Interviewer: The target is the ABC-type transport auxiliary lipoprotein component domain-containing protein from Aeromonadales.

Target sequence: MMTMRRLWAHMPMIGLSVVLALSGCTLLPSSPPVTFYRLPPPALAPSVAPGSAERVDLTLRIIRPETSGLLAGTRIAVVPQDNQLSVYQNVRWVSPLPVLWRDQLIESFQKDGRLRHVGSDADNLRVDVELGGVLRAFQSEYRQGRPLVIIRFDARLIDPYRRTILASRRFDVSEIPQGPEVPAVVAAFGVAHDRLARELLDWLLVTRRP

Starting minibinder: MTKSEKVKKAIKEWLKENGIDPSNVTEKHAKAFRKWLESNPELSSLLSKEQRAALAMLLQIASGPGREAAMKALLDA

Predicted complex (target, then binder):
């Protein structure tokens, strides 16, 4: 007879736990909504007319860059002062920065138009050369009380057959945003990337002159 | 008194009235500060470019040291 009472005593405890769990869910702190950013579509001018026979017959693979710390994720990096690395609140890149970087370079080189083929390291296609490296900075930095967008990329051209470095160079660009708000900072990243992408492609084509 | 000096004086008085230490500005303090500025459009219109950038830093960056740096920049320290 005592076993029946004990079973009933445990059923209210289970029901209470479920109610408390549901109440706990409603009591969780609300977070502000997150805004996702892509880089603006490349705005650089084409170097050759669409369908031009002047394309360089070179098949290039762009490899996701090596990154570390905050530059490996989706956080938008900012240096408020000195060597302090922080992030913007309530905003994210739409994809991890190595992916964002690779995909923007592909689109930029396609828009430039001088290369016959540009591919991603997500593909198994055969290529003539690989472009990789280390993304050292992709951040806004406050200087003199104003934000400055900084991109620093240590580029490497790689022979995919020999697995050797053919050439390497540092690219370092900056852009002053039109204003201090995140949308203006993101626009400045786009402008800085356009300039870097043009310089990088010019260097690649000179280095790989037939 | 310059526009910048008017703004700095008003901010210092607001900080004092609210018991806010400029070297220890929390996210709650930053939200209250934004709300106060929004309720004072004449004062808001006097902000310099540098003060607007410092305000943006205060409100957009997820760090205590960043908020401290932003508040110092607003006060021209």
């Amino acid at each position: 007879m005592m076993t029946m009472r004990r079973l009933w005593a445990h059923m209210p405890m289970i029901g209470l736990s479920v109610v408390l769990a549901l109440s706990g869910c409603t009591l969780l702190p609300s977070s502000p909504p997150v805004t996702f950013y892509r880089l603006p579509p490349p705005a650089l001018a084409p170097s050759v007319a669409p369908g031009s026979a002047e394309r360089v017959d070179l098949t290039l693979r762009i490899i996701r860059p090596e990154t570390s710390g905050l530059l490996a994720g989706t956080r938008i990096a900012v240096v408020p002062q000195d060597n302090q690395l922080s992030v913007y609140q309530n905003v994210r890149w739409v994809s991890p920065l190595p992916v964002l970087w690779r995909d923007q370079l592909i689109e930029s080189f396609q828009k430039d138009g001088r290369l016959r083929h540009v591919g991603s390291d997500a593909d198994n296609l055969r290529v003539d050369v690989e472009l990789g490296g280390v993304l050292r900075a992709f951040q806004s930095e406050y200087r003199q009380g104003r934000p400055l967008v900084i991109i620093r990329f240590d580029a490497r051209l790689i022979d995919p057959y020999r697995r050797t470095i053919l050439a390497s160079r540092r690219f370092d660009v900056s852009e002053i945003p039109q204003g201090p708000e995140v949308p203006a900072v993101v626009a400045a990243f786009g402008v800085a990337h356009d300039r870097l992408a043009r310089e990088l492609l010019d260097w690649l084509l000179v280095t790989r002159r037939p | 008194m310059t526009k910048s000096e008017k703004v700095k004086k008003a901010i210092k008085e607001w900080l004092k009235e609210n018991g806010i230490d400029p070297s220890n500005v929390t996210e709650k303090h930053a939200k209250a500060f934004r709300k106060w500025l929004e309720s004072n459009p004449e004062l808001s219109s006097l902000l310099s470019k540098e003060q607007r950038a410092a305000l943006a830093m205060l409100l957009q960056i997820a760090s205590g040291p960043g908020r401290e740096a932003a508040m110092k920049a607003l006060l021209d320290a």

All structures and binding outcomes here are computational predictions, and none has been measured.

The first step puts serine in place of the binder's Gln60 and serine in place of Ala62. What happens?

Designer: Predicted affinity falls sharply. In the parent, meaning the best design so far, Gln60 on helix 4 lies against target Tyr88 and Glu181 and hydrogen-bonds to the backbones of Gln89, Pro180 and Val182. Binder Ala62, in the following loop, pairs its backbone with target Val87 and touches Gln89. The variant has no reliable pose, and neither swap can be blamed alone.

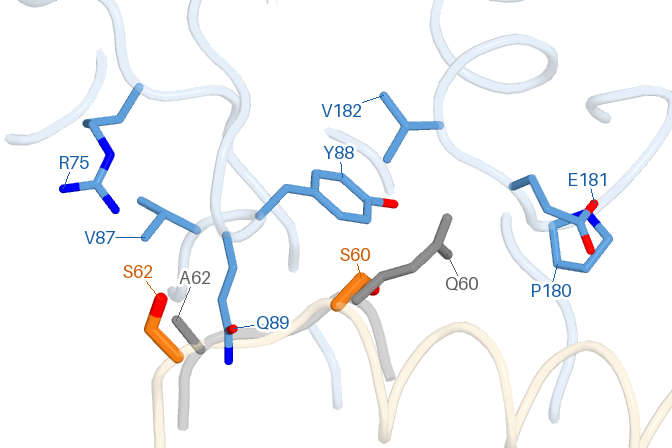
Serine in place of Gln60 and Ala62, with old side chains gray, new ones orange and target residues, including Val87, Tyr88 and Gln89, blue. Only one of the repeated predictions is pictured each time, with dashes for its possible hydrogen bonds; the text follows the consensus of the predictions, so the two can differ.

Interviewer: What about leucine in place of Ile61, with methionine in place of Ala62?

Designer: The pair is strongly disfavored by the calculation. The parent's Ile61 makes hydrophobic contact with target Val78 and Tyr88, right beside the backbone bond from binder Ala62. Reshaping this loop may spoil its fit, but the variant cannot be placed with confidence.

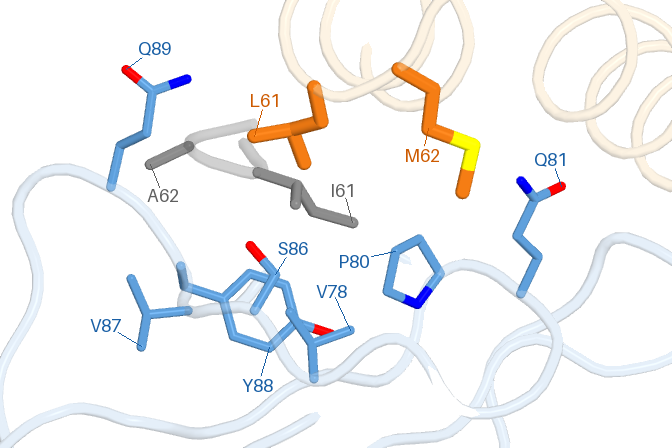
Leucine in place of Ile61 and methionine in place of Ala62, overlaid on the parent's pose near target Val78, Val87 and Tyr88.

Interviewer: And glutamate in place of Ser23?

Designer: Predicted binding is essentially unchanged, so the parent stays. Neither residue at this loop position keeps a steady contact with the target. Elsewhere, binder Lys49 comes near the similarly positive target Arg146, with no evident net cost.

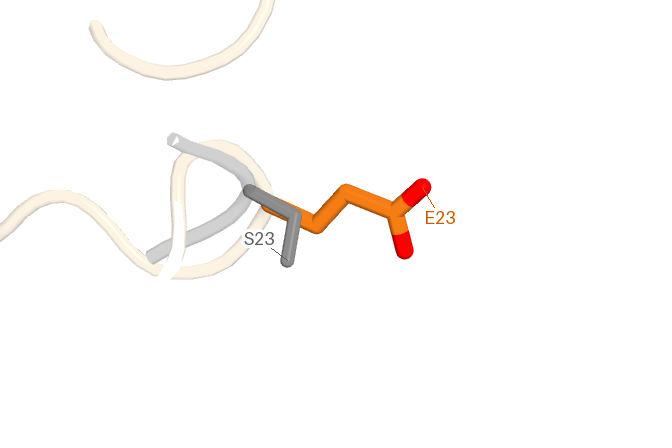
Glutamate in place of Ser23, with no target residue near enough to draw.

Interviewer: How does methionine in place of Ala62 fare by itself?

Designer: It is predicted to bind far more weakly, and no dependable pose emerges. A long side chain probably does not fit where the binder's backbone must approach target Val87. This swap could account for the earlier loss alongside Leu61, whose own effect remains unknown.

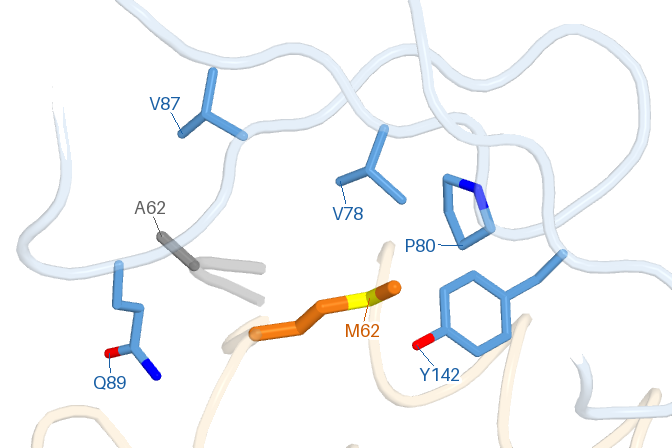
Methionine in place of Ala62, near target Val78, Val87 and Gln89.

Interviewer: The next step puts leucine in place of Gln60. What follows?

Designer: Predicted affinity rises greatly, and this becomes the parent. Leucine keeps the contact with target Tyr88 and the backbone bond to Gln89, but its nonpolar side chain cannot hydrogen-bond to Pro180 or Val182. The pose shifts: binder Ala56 leaves target Pro180, and binder Met57 leaves target Pro80 and Tyr142. Meanwhile, binder Asn24 settles against target Pro32 and forms hydrogen bonds with Gln89 and Asn90. My inference is that releasing glutamine's polar ties, while keeping similar bulk, lets another loop engage.

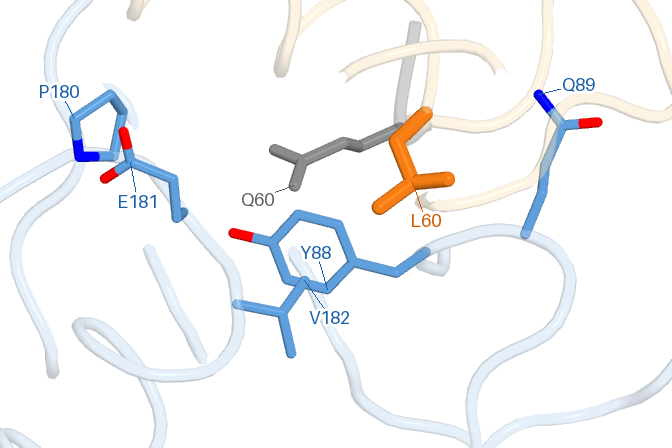
Leucine in place of Gln60, near target Tyr88, Gln89, Pro180 and Val182.

Interviewer: On that parent, what does isoleucine in place of Ark34's usual side chain, arginine, do?

Designer: Isoleucine in place of Arg34 is predicted to diminish binding severely. Arg34, on the binder's helix 2, forms a salt bridge with target Glu181, whereas isoleucine makes no lasting target contact. The acidic partner seems to call for arginine's reach and positive charge.

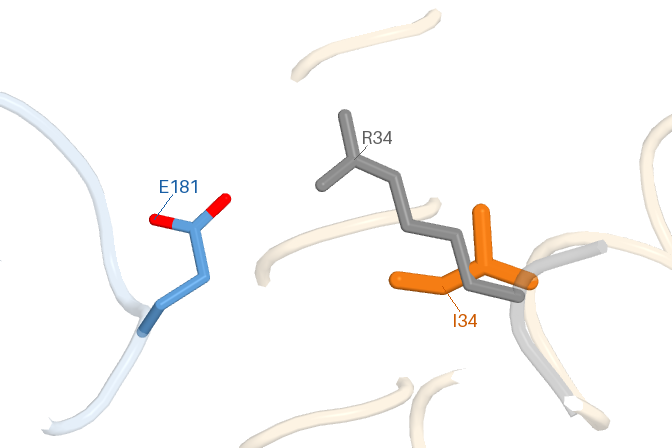
Isoleucine in place of Arg34, with target Glu181.

Interviewer: What about glutamine in place of Gly66, plus arginine in place of Ala69?

Designer: The calculation heavily disfavors them. On the parent's helix 5, Gly66 makes a backbone hydrogen bond to target Gln84, and Ala69 rests on target Gln81. Larger residues may crowd this close approach, though the variant's pose is uncertain and either swap could be responsible.

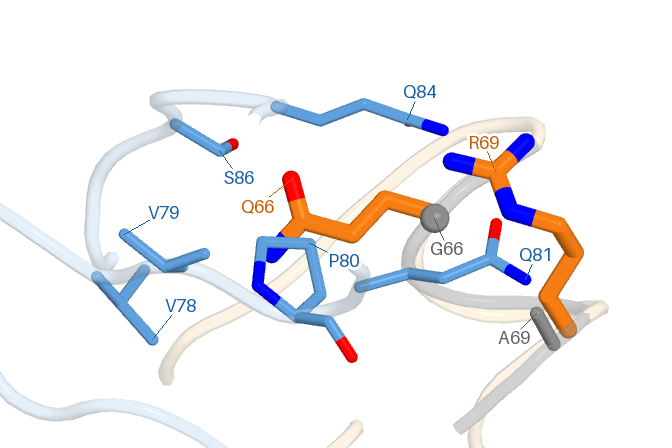
Glutamine in place of Gly66 and arginine in place of Ala69, overlaid on the parent's pose near target Gln81 and Gln84.

Interviewer: And isoleucine in place of Ala73?

Designer: Predicted affinity drops steeply. Binder Ala73 sits against target Gln144, and with isoleucine there is no trustworthy pose. A bulky, branched side chain may hold helix 5 away from that target loop.

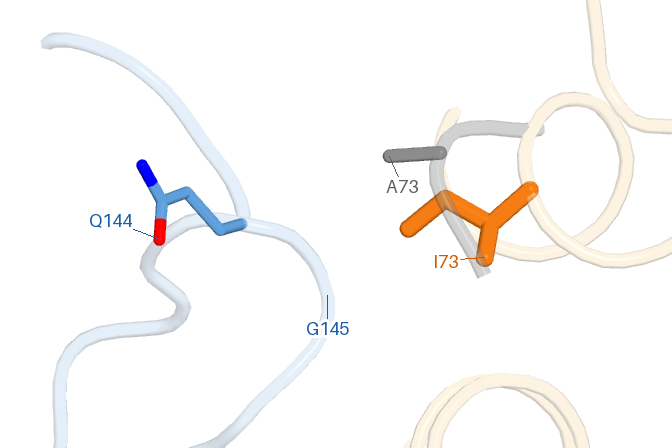
Isoleucine in place of Ala73, beside target Gln144 and Gly145.

Interviewer: What comes of aspartate in place of Ser63?

Designer: That swap is predicted to boost binding and is carried forward. Both residues only graze target Gln89. Elsewhere, binder Met57 gains contact with target Tyr88 and Val182, and binder Leu58 with target Gly145, while binder Leu60 loses its packing against target Tyr88. The benefit may be indirect, since aspartate's own contacts don't explain it.

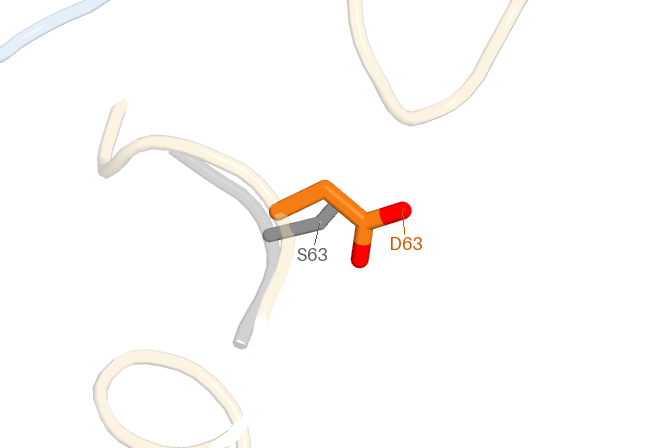
Aspartate in place of Ser63, with no target residue close enough to show.

Interviewer: How about aspartate in place of Glu27?

Designer: The variant is predicted to bind more weakly. From helix 2, Glu27 hydrogen-bonds to target Thr35 and Tyr37 and lies against Tyr37, Val91 and Val182. Aspartate retains only the bond to Tyr37, and binder Leu58 also loses target Gly145. The charge is the same, so glutamate's extra methylene probably supplies useful reach and packing surface.

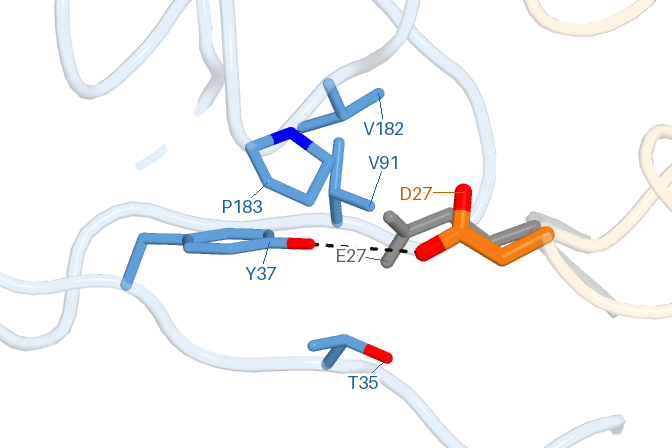
Aspartate in place of Glu27, near target Thr35, Tyr37, Val91 and Val182.

Interviewer: The next step combines tyrosine in place of Arg34 with alanine in place of Leu59. What is the result?

Designer: Binding is predicted to be much weaker, with no convincing pose. In the parent, Arg34 touches target Pro180 and pairs with Glu181, while binder Leu59 makes a backbone hydrogen bond to target Gln89. Losing the positive charge fits the earlier isoleucine result, but trimming Leu59 could also matter.

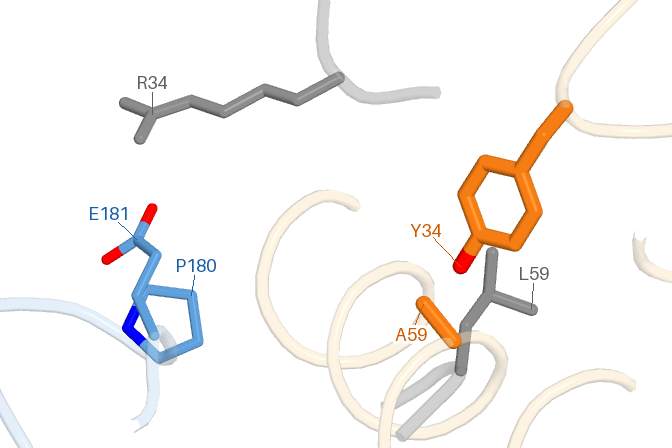
Tyrosine in place of Arg34 and alanine in place of Leu59, with target Pro180 and Glu181.

Interviewer: What about glutamate in place of Ser23 together with glutamine in place of Met57?

Designer: This design is predicted to bind more tightly, and both swaps enter the parent. Binder position 23 still only brushes target Gln89. Met57 lies against target Tyr88, Glu181 and Val182, whereas Gln57 lies against target Pro180 and Glu181, and binder Ala53 lets go of Pro180. A polar amide may suit the edge of that charged patch. Glu23 alone made little difference on an earlier parent, which points toward Gln57 without isolating it.

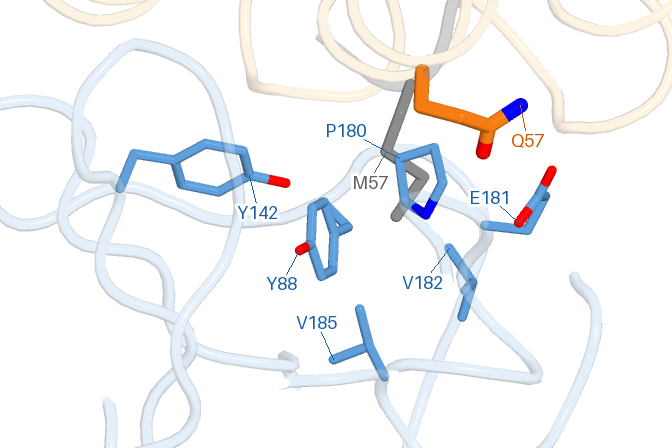
Glutamine in place of Met57, near target Tyr88, Pro180, Glu181 and Val182.

Interviewer: And histidine in place of both Leu60 and Ala70?

Designer: Predicted affinity falls a long way. His60 keeps the backbone pairing with target Gln89 and adds contacts with Gln89 and Val182. Binder Ala70 scarcely reaches target Pro80 and Gly145, but His70 hydrogen-bonds to their backbones and to Gln81, and presses along Tyr142 through Gly145. Although binder Val25 and Glu27 gain some packing, Val25 loses its bond to target Asn90, and Glu27 loses its bond to target Tyr37 and its contact with Val91. The new contacts may come at the expense of more valuable ones.

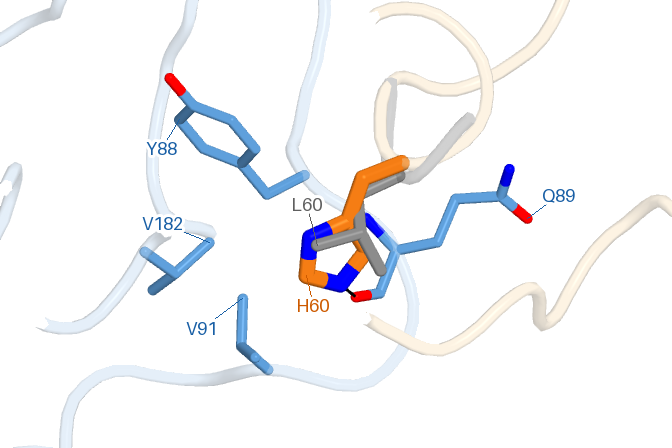
Histidine in place of Leu60, near target Tyr88, Gln89, Val91 and Val182.

Interviewer: What does phenylalanine in place of Leu60 do?

Designer: It is strongly disfavored by the calculation. The backbone bond to target Gln89 survives, and the ring adds packing against Tyr88, Gln89, Val91 and Val182. However, binder Glu27 loses those same valines, and binder Leu58 loses target Gly145. The ring appears to compete with Glu27 for space, as histidine may have done.

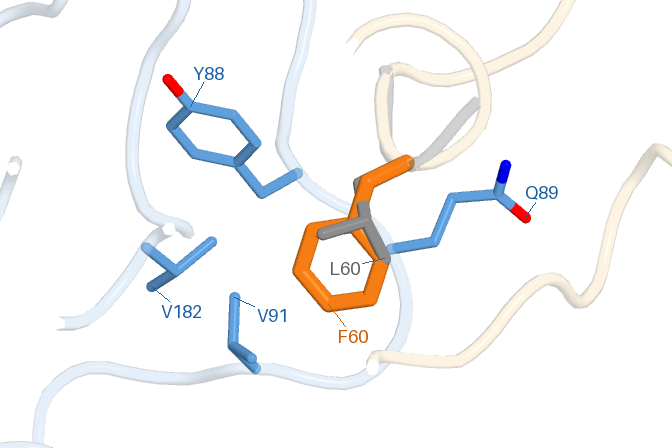
Phenylalanine in place of Leu60, among target Tyr88, Gln89, Val91 and Val182.

Interviewer: How does serine in place of Leu74 turn out?

Designer: It is predicted to diminish binding greatly. Leu74 on helix 5 covers target Gly145, which serine hardly reaches. Binder Ala70 gains target Pro80 and Tyr142, but binder Glu27, Leu58 and Ala77 lose target Val182, Gly145 and Gln144, respectively. Leucine's hydrophobic bulk may both fill the space over the glycine and brace the binder's helices.

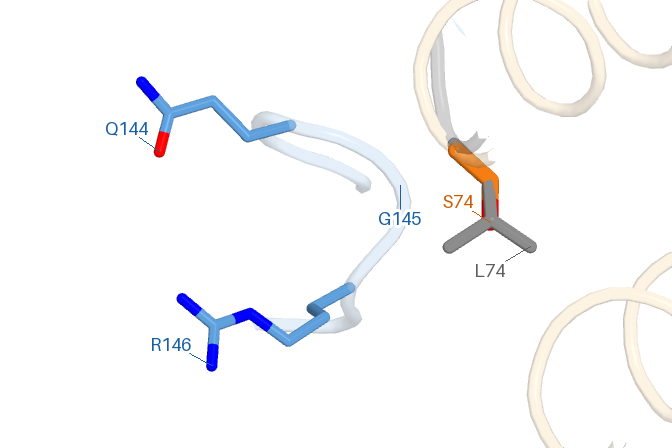
Serine in place of Leu74, beside target Gln144, Gly145 and Arg146.

Interviewer: What about glycine in place of Asn24, with glutamate in place of Ala69?

Designer: The pair is predicted to bind far more weakly. Gly24 makes backbone hydrogen bonds to target Gln89 and Asn90 but lacks asparagine's contact with Pro32. Binder Glu69 touches target Gln81 as alanine does, while binder Leu58 and Ala77 lose target Gly145 and Gln144. A floppier loop or a crowded helix 5 could each contribute.

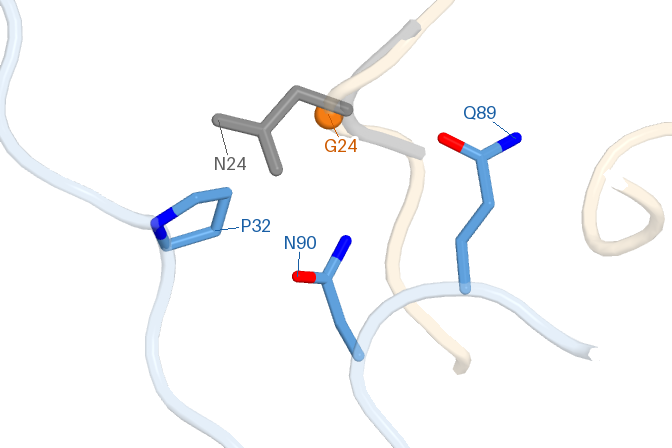
Glycine in place of Asn24, near target Pro32, Gln89 and Asn90.

Interviewer: And phenylalanine in place of Ile61?

Designer: There is a large fall in predicted affinity. Both residues contact target Val78, Pro80, Tyr88 and Tyr142 and make a backbone bond to Gln89. Binder Ala53 and Ala70 gain target Pro180 and Pro80, but binder Leu58, Ala73 and Ala77 lose their contacts at target Gln144 and Gly145. The larger ring may lever the binder off that loop.

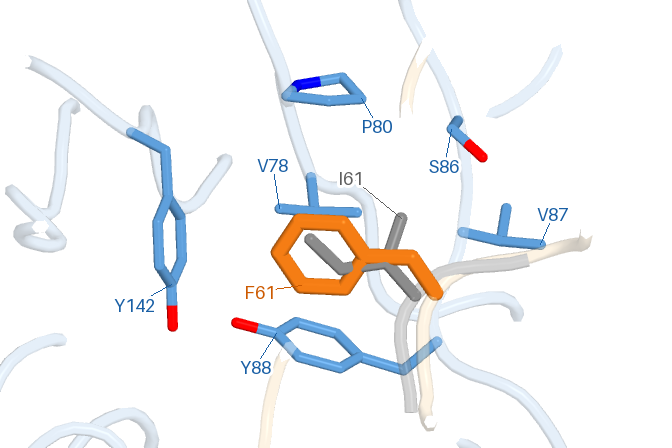
Phenylalanine in place of Ile61, among target Val78, Pro80, Tyr88 and Tyr142.

Interviewer: What happens with methionine in place of Ile61?

Designer: The calculation disfavors it, so the parent stays. Methionine keeps isoleucine's other contacts but loses target Tyr88, which binder Leu60 picks up. Binder Leu58 loses target Gly145, and binder Gly66 loses its bond to target Gln84. This pocket seems to select for isoleucine's compact, branched shape as well as its hydrophobicity.

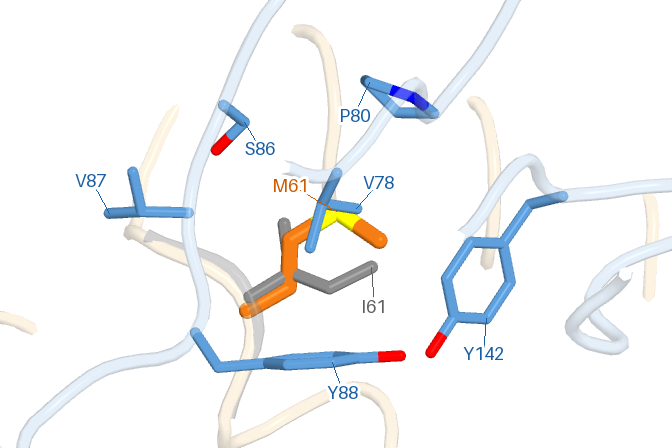
Methionine in place of Ile61, among target Val78, Pro80, Tyr88 and Tyr142.

Interviewer: Which design comes out best overall?

Designer: The one carrying Glu23, Gln57, Leu60 and Asp63. It is predicted to bind far more tightly than the starting design, and its interface is modelled with confidence.

Final sequence: MTKSEKVKKAIKEWLKENGIDPENVTEKHAKAFRKWLESNPELSSLLSKEQRAALAQLLLIADGPGREAAMKALLDA

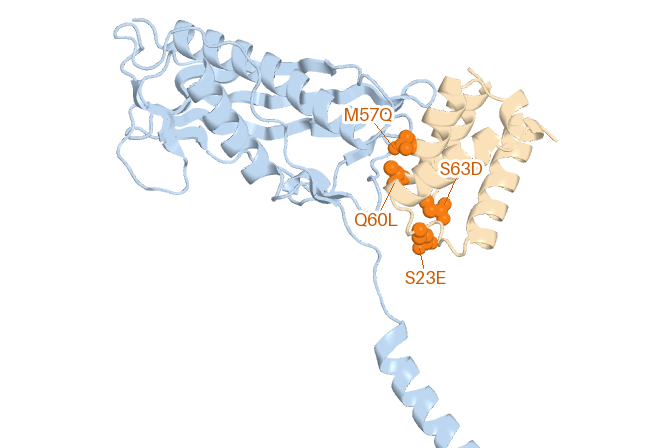
The whole final complex, with the target pale blue, the binder pale orange and side chains that differ from the start as orange spheres.

Interviewer: So what does this target want from a binder?

Designer: The predictions favor backbone hydrogen bonds to the target loop containing Val87, Gln89 and Asn90, supplied by binder residues 59 to 62 and the loop around Asn24. They favor isoleucine at binder position 61, in the pocket of target Val78, Pro80, Tyr88 and Tyr142, flanked by a medium-sized, nonpolar leucine at 60 and a small alanine at 62.

On helix 2, they prefer glutamate at 27, long enough to reach target Thr35 and Tyr37, and a positive arginine at 34 opposite target Glu181. Helix 5 fares best with a small residue at 73 and hydrophobic leucine at 74. Small residues at 66 and 69, and glutamine at 57, have support only from paired swaps, while aspartate at 63 seems to help indirectly.

The calculations argue against aromatic rings at 60 or 61, extra bulk at 62 or 73, and shorter side chains at 27, 34 or 74. Added contacts are not enough to raise predicted affinity when established ones are lost elsewhere.